Side-chain swaps in a nanobody against a Streptomyces SRPBCC protein

The target was an SRPBCC domain-containing protein from Streptomyces: MAVLQLLIRLPRPMGQVWPSLSTAEGLAAWLTPVDVLQPRLDGMVTLGELGTGRVTAWDVDRIAEYTVAGGGRLRFHLEPDGESGTLLRFTLDTDDSDDSDDESATEQRWSSRFDRLTELLAE

The starting nanobody, numbered sequentially along its chain, was: QVKLEESGGGLVQAGGSLRLSCAASGRTNSIYSMGWFRQTPGKERELVAAINDFEDSTHYADSVKGRFTISRDNAKSTVYLQMNSLKPEDTAVYYCAARLSLNGKLYWGPGTQVTVSS

Modelled complex:
Amino acid sequence: MAVLQLLIRLPRPMGQVWPSLSTAEGLAAWLTPVDVLQPRLDGMVTLGELGTGRVTAWDVDRIAEYTVAGGGRLRFHLEPDGESGTLLRFTLDTDDSDDSDDESATEQRWSSRFDRLTELLAE
Amino acid sequence: QVKLEESGGGLVQAGGSLRLSCAASGRTNSIYSMGWFRQTPGKERELVAAINDFEDSTHYADSVKGRFTISRDNAKSTVYLQMNSLKPEDTAVYYCAARLSLNGKLYWGPGTQVTVSS
Repeated sequence: MAVLQLLIRLPRPMGQVWPSLSTAEGLAAWLTPVDVLQPRLDGMVTLGELGTGRVTAWDVDRIAEYTVAGGGRLRFHLEPDGESGTLLRFTLDTDDSDDSDDESATEQRWSSRFDRLTELLAE
Repeated sequence: QVKLEESGGGLVQAGGSLRLSCAASGRTNSIYSMGWFRQTPGKERELVAAINDFEDSTHYADSVKGRFTISRDNAKSTVYLQMNSLKPEDTAVYYCAARLSLNGKLYWGPGTQVTVSS
């Protein structure tokens, strides 16, 4: 089981970050095109090249988790960072840990995606 | 890319104190953990203290517990090492290190010399 954990500090309160993680339009702006997103536990979700699956955790303004074939389990967990910011704890669990040479590449891909999210929210 | 710059090293007599600082620049909003390592000639770098922001926890080497304190100023992305009750055995080059993910590579500062004389 491969686990990637990233911590991202964002300069917007949780309610302003949440739409970027919880809507098709929001995710498409920084992560991947989204064909389907039913925003509730057990809803269907299709995250472009990351795959299709289900919403496996949903707590509005706090937690969105998508478990998709190919992409694995993607967990976005928000906490306050002072009065005006957000701590985003991202966890990725994948089924295939045999590709250990790809761990650095996976980190770089997700770091780049979160750079885009950070730029988007800094405006 | 994270750049790290240490300061606060120097010469001090045994029993004395020093405070090391490490200022991070670059992708500072993405730092997973920061810490201090030290190295004496002919030995490998050893972990001294670390802060893990993902788990909101700290860790210390047994040889420094109760004497050293790691802390952080998140507003400036600076980590500190308060070093009290210094011993000649604490003499080493101290390196600041940072990591952007659980198993990511370590980014290193250039190091700062701490010399404890008896």

Every structure here, and every gain, loss or tie in binding, was estimated by computation rather than measured.

The first mutant combined Y32→F + L102→K, in the binder's CDR1 and CDR3, and predicted affinity was higher. Y32 had hydrogen-bonded to target Q5 and rested against it. Phenylalanine gave up that bond but lay against both Q5 and L6, while K102 kept leucine's packing and backbone pairing with Q5. The extra nonpolar contact may have helped, though the two swaps could not be judged separately. Both went into the running best.

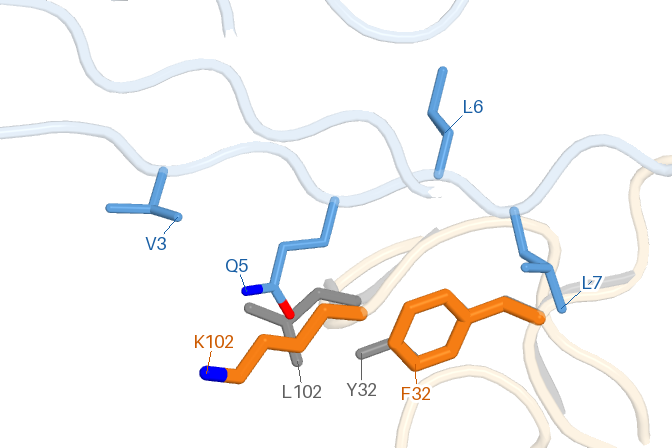
Y32→F + L102→K near target V3, Q5, L6 and L7, with old side chains gray, new ones orange and target residues blue. Dashes in these pictures mark polar contacts in a single prediction; only those that persist from model to model count as bonds in the text.

Next came S30→F in CDR1, and predicted binding was greatly improved. Serine had only grazed target L7 and I8. The ring reached I8 on the strand and S111, F114 and D115 on the helix, and the backbone of binder I31 gained a hydrogen bond to target R9. Phenylalanine apparently covered a partly hydrophobic patch that serine was too small to use. This mutant became the running best.

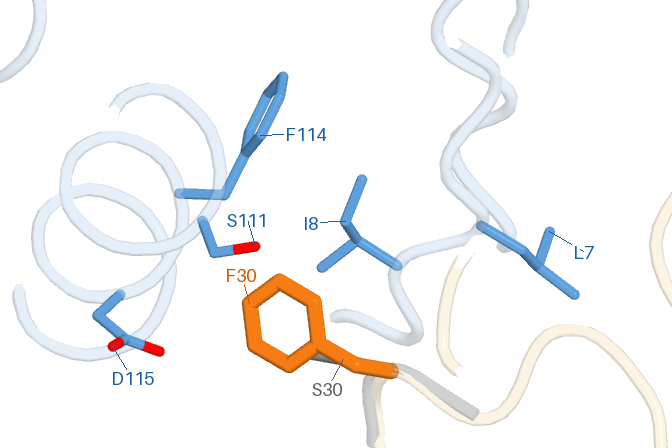
S30→F with target L7, I8, S111, F114 and D115.

With F54→D in CDR2, predicted affinity was far lower. F54 had nestled against target Q5, L6 and R89, with its backbone hydrogen-bonded to R89. Aspartate merely brushed L7 and R89, forming no salt bridge, and neighboring binder D53 lost its own backbone bond to R89. Binder N29 picked up a hydrogen bond to target T118, but that seemed poor compensation for the ring's packing. F54 stayed.

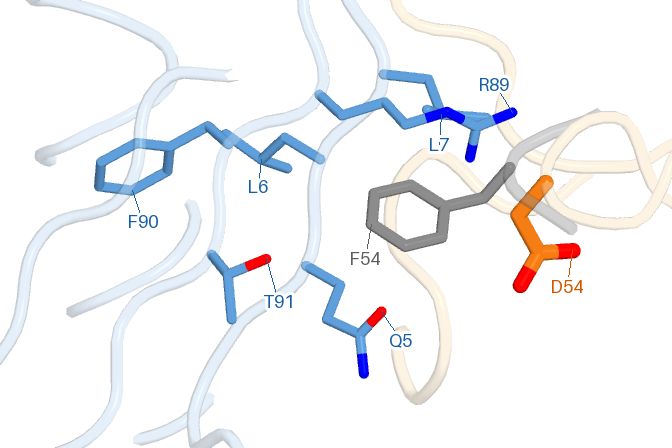
F54→D with target Q5, L6, L7, R89, F90 and T91.

The pair F32→G + K102→S was expected to reduce affinity sharply, and both swaps were dropped. The mutant could not be placed reliably on the target, so its contacts were unknown. Glycine removed the ring that had covered target Q5 and L6, and serine shortened another side chain resting on Q5. Either loss, or a floppier CDR1, could have been responsible.

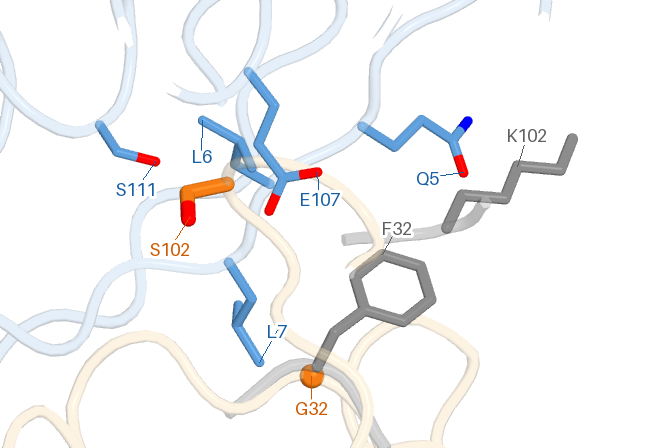
F32→G + K102→S laid onto the earlier design's pose, near target Q5, L6, L7, E107 and S111.

F32→R was far inferior by the score. Where phenylalanine had met target Q5 and L6, arginine found no lasting contact, and the nanobody shifted. Binder R27 made new contacts with target S111, S112 and D115, but F30 came away from D115, I31 lost its bond to R9, and D53 lost its salt bridge with R9. A charged group probably suited the surface around L6 poorly, with consequences well beyond that spot. The running best kept F32.

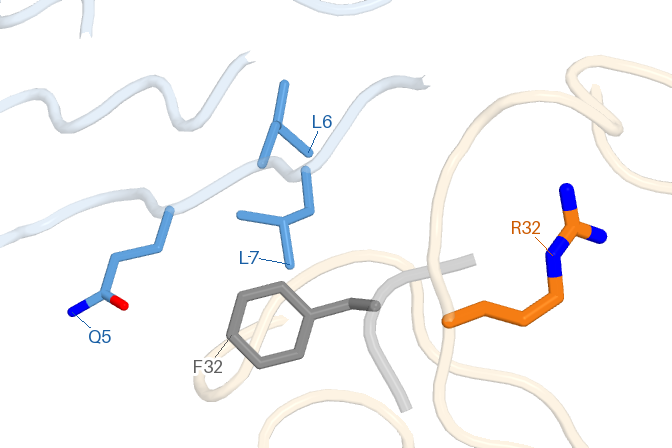
F32→R with target Q5, L6 and L7.

For R27→E in CDR1, predicted binding was strongly reduced. Arginine had formed a salt bridge with target D115 on the helix. The mutant had no trustworthy modelled position, but reversing the charge would plausibly have turned that attraction into repulsion. R27 was retained.

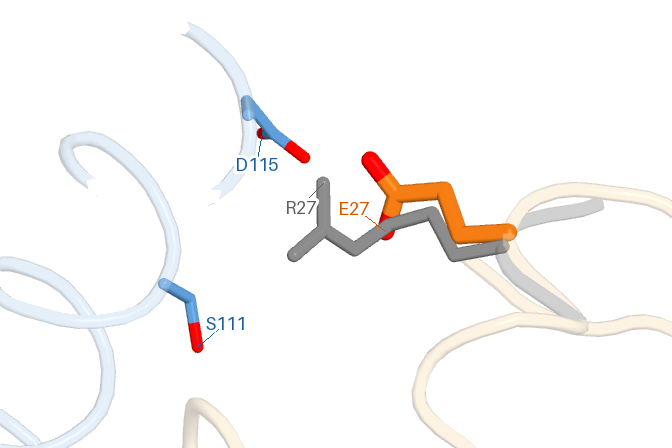
R27→E laid onto the earlier design's pose, near target S111 and D115.

F54→W left predicted binding essentially unchanged. Tryptophan preserved phenylalanine's contacts with target Q5, L6 and R89, including the backbone hydrogen bond, and extended to F90. Meanwhile binder F32 lost touch with L6, so the larger ring may simply have traded one contact for another. The site accepted either aromatic residue, and F54 remained.

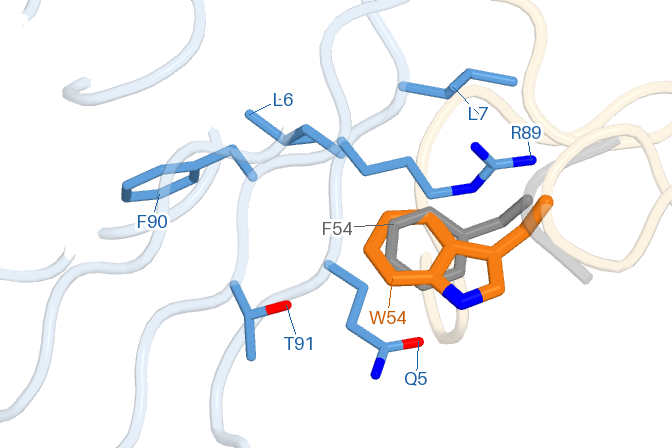
F54→W with target Q5, L6, L7, R89, F90 and T91.

In CDR3, S101→E + G104→S gave much lower predicted affinity. S101 had hydrogen-bonded to target E107 and sat against it. Glutamate touched more residues, adding L4, Q5 and L6 and a bond to the Q5 backbone, but it put a negative charge close to E107. Binder F32 also lost its contact with L6, while position 104 hardly reached E107 before or after. Repulsion was the likeliest explanation, although losing the flexible glycine could have mattered too. Neither swap was kept.

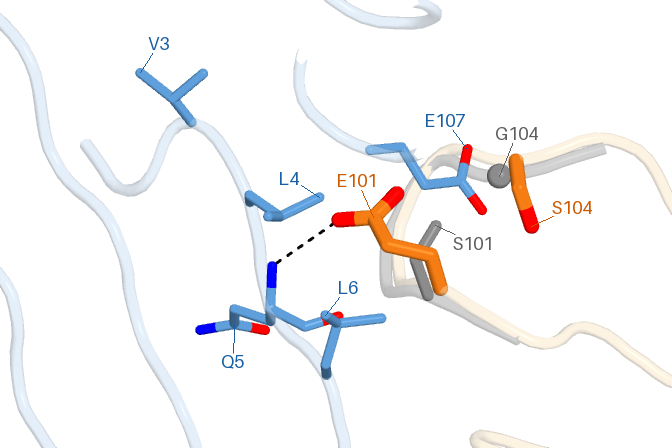
S101→E + G104→S with target V3, L4, Q5, L6 and E107.

K102→N was superior by the score. Asparagine retained lysine's backbone pairing and packing with target Q5, then added contact with L4 and hydrogen bonds to the backbone of V3 and Q5. A short amide can both donate and accept hydrogen bonds, which likely suited the exposed backbone of this strand. N102 joined F30 and F32 in the running best.

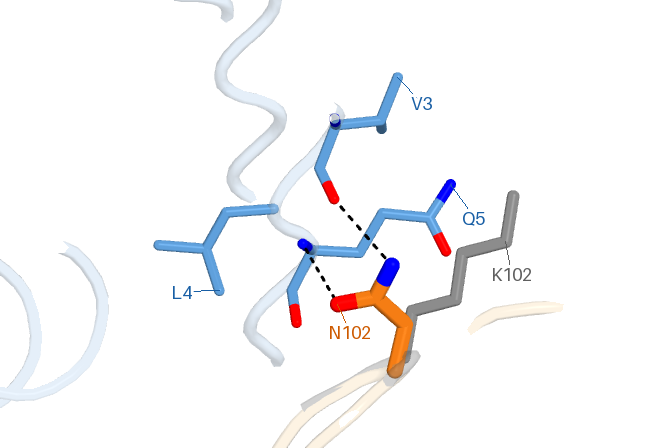
K102→N with target V3, L4 and Q5.

After F32→M, predicted affinity was about the same. Methionine covered target Q5 and L6 as the ring had and also reached L7, while binder K76 came to rest against target R9. Set beside the arginine result, this suggested that position 32 needed nonpolar bulk, which did not have to be aromatic. F32 stayed in place.

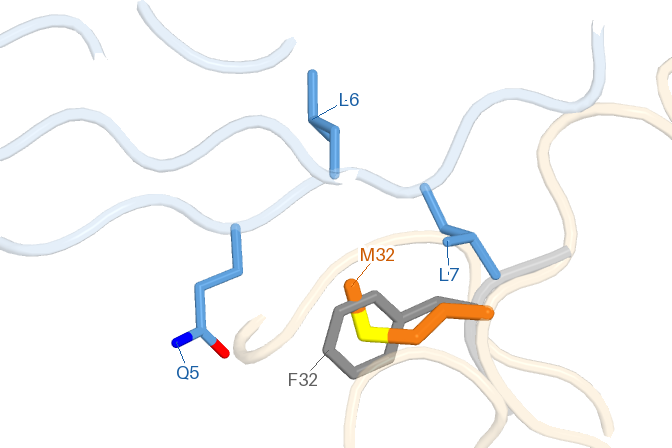
F32→M with target Q5, L6 and L7.

F30→Y was comparable by the score. Tyrosine still lay against target I8 and F114, and in place of phenylalanine's packing on D115 it hydrogen-bonded to that residue and to the backbone of S111 and D115. Binder N29 lost one of its bonds to the R9 backbone. New hydrogen bonds must pay for displacing water, which may explain why they brought no net gain. F30 was kept.

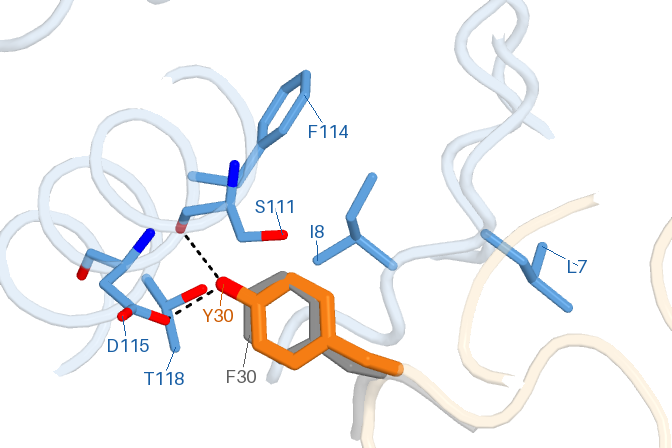
F30→Y with target L7, I8, S111, F114, D115 and T118.

N29→Q in CDR1 was expected to have little effect on affinity. Asparagine had leaned on target R9 and bonded to its backbone through both main chain and side chain. The longer glutamine kept the packing and the main-chain bond but lost the side-chain bond, which apparently contributed little. The running best held on to N29.

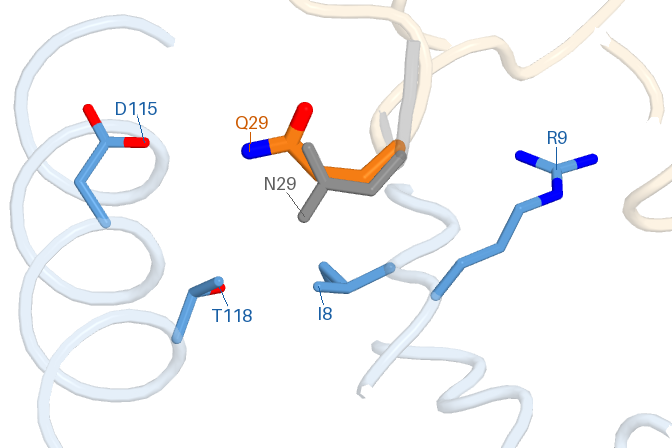
N29→Q with target I8, R9, D115 and T118.

With L100→F in CDR3, predicted binding was roughly unchanged. Leucine had scarcely reached target L6, and phenylalanine did no more. Added bulk probably had nothing to press against here, and the swap was not carried forward.

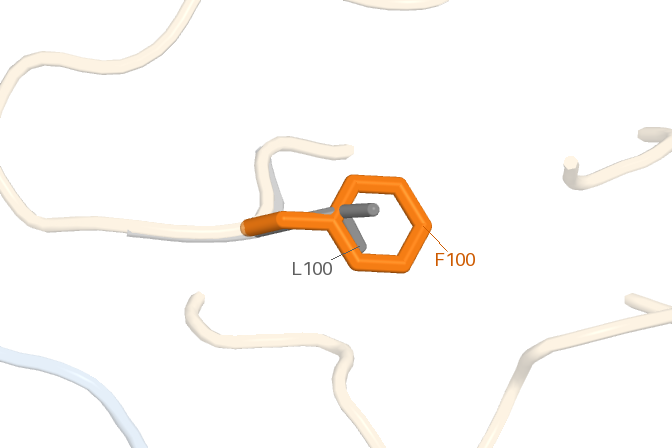
L100→F, with no target residue close enough to be drawn.

N29→S also left predicted affinity at about the same level. Serine gave up asparagine's packing and side-chain bond with target R9, keeping only the bond between the two backbones. As with glutamine, the main chain seemed to do the useful work. N29 remained.

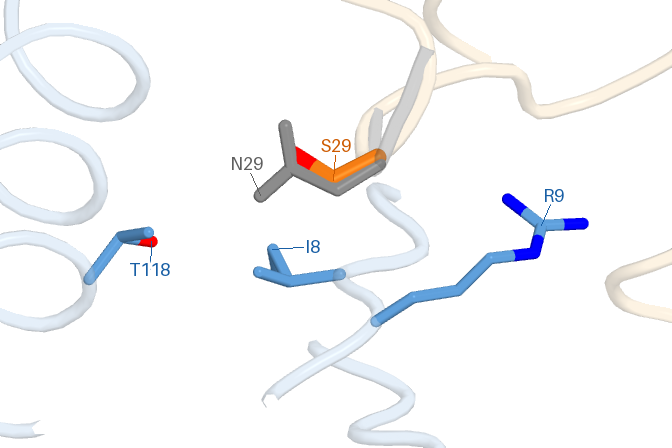
N29→S with target I8, R9 and T118.

For N29→D, predicted binding was greatly reduced, and no dependable arrangement of the complex emerged. Asparagine's contacts did not explain this, since glutamine and serine had shed some of them harmlessly, and an acid near target R9 might have looked attractive. Aspartate is close to asparagine in size, so the negative charge was the likely cause. The swap was set aside.

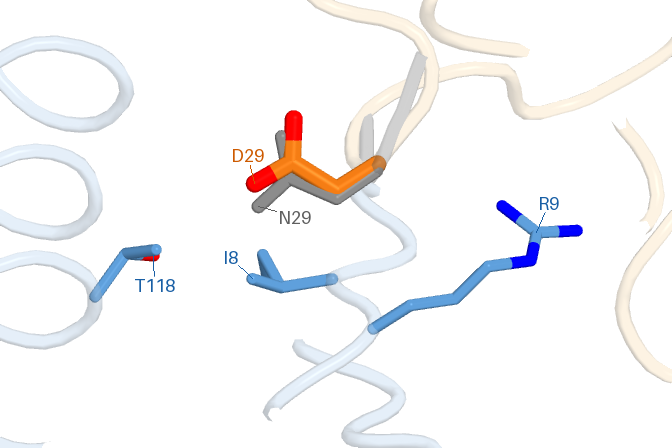
N29→D laid onto the earlier design's pose, near target I8, R9 and T118.

S101→E + N102→I was expected to reduce affinity severely and was not adopted. Its position on the target was too uncertain to read contacts from. Glutamate again replaced the hydrogen-bond partner of target E107 with a like charge, and isoleucine's side chain could not reproduce asparagine's bonds to the V3 and Q5 backbone. Either or both could have caused the drop.

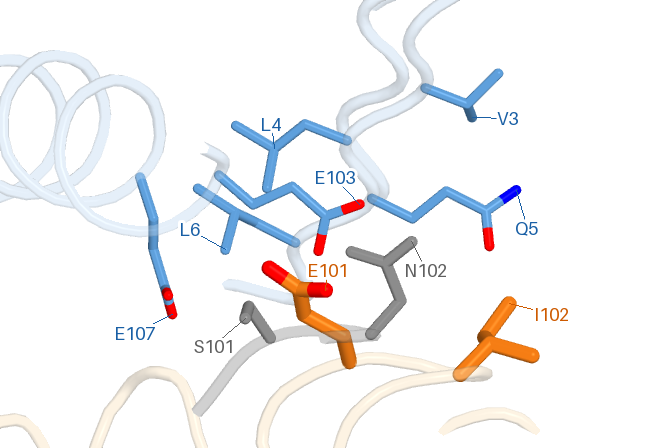
S101→E + N102→I with target V3, L4, Q5, L6, E103 and E107.

The best design overall carried S30→F + Y32→F + L102→N. Its predicted affinity was far higher than at the start, and its interface was modelled with confidence. Its sequence was: QVKLEESGGGLVQAGGSLRLSCAASGRTNFIFSMGWFRQTPGKERELVAAINDFEDSTHYADSVKGRFTISRDNAKSTVYLQMNSLKPEDTAVYYCAARLSNNGKLYWGPGTQVTVSS

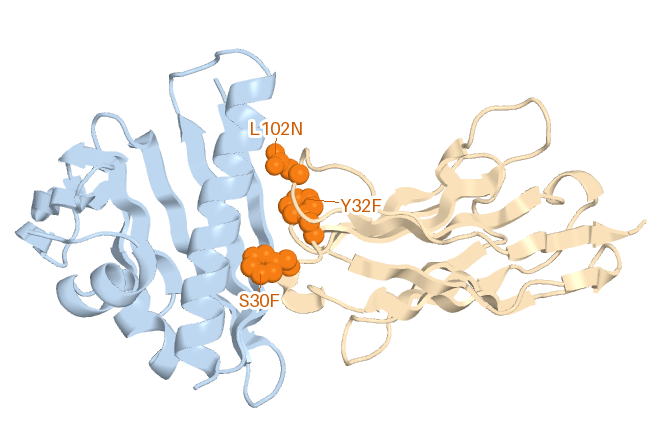
The whole final complex, with the target pale blue, the binder pale orange and side chains that differ from the start as orange spheres.

Taken together, the predictions favored a binder that followed the target strand from V3 to R9 and reached onto the neighboring helix. The largest gain came from an aromatic residue at binder position 30, against target I8 and F114, where tyrosine served as well as phenylalanine. Around target Q5 and L6, they favored phenylalanine or methionine at binder position 32 and phenylalanine or tryptophan at 54. Backbone hydrogen bonds held both ends of the strand, with asparagine preferred at binder position 102 and a neutral asparagine, glutamine or serine acceptable at 29.

The favored design also paired binder R27 with target D115 and binder S101 with target E107, along with a salt bridge from binder D53 to target R9 that no swap tested directly. The predictions argued against acids at binder positions 27, 29 and 54, and against arginine at 32. Glutamate at 101 and glycine at 32 also looked best avoided, though each was seen only alongside another swap.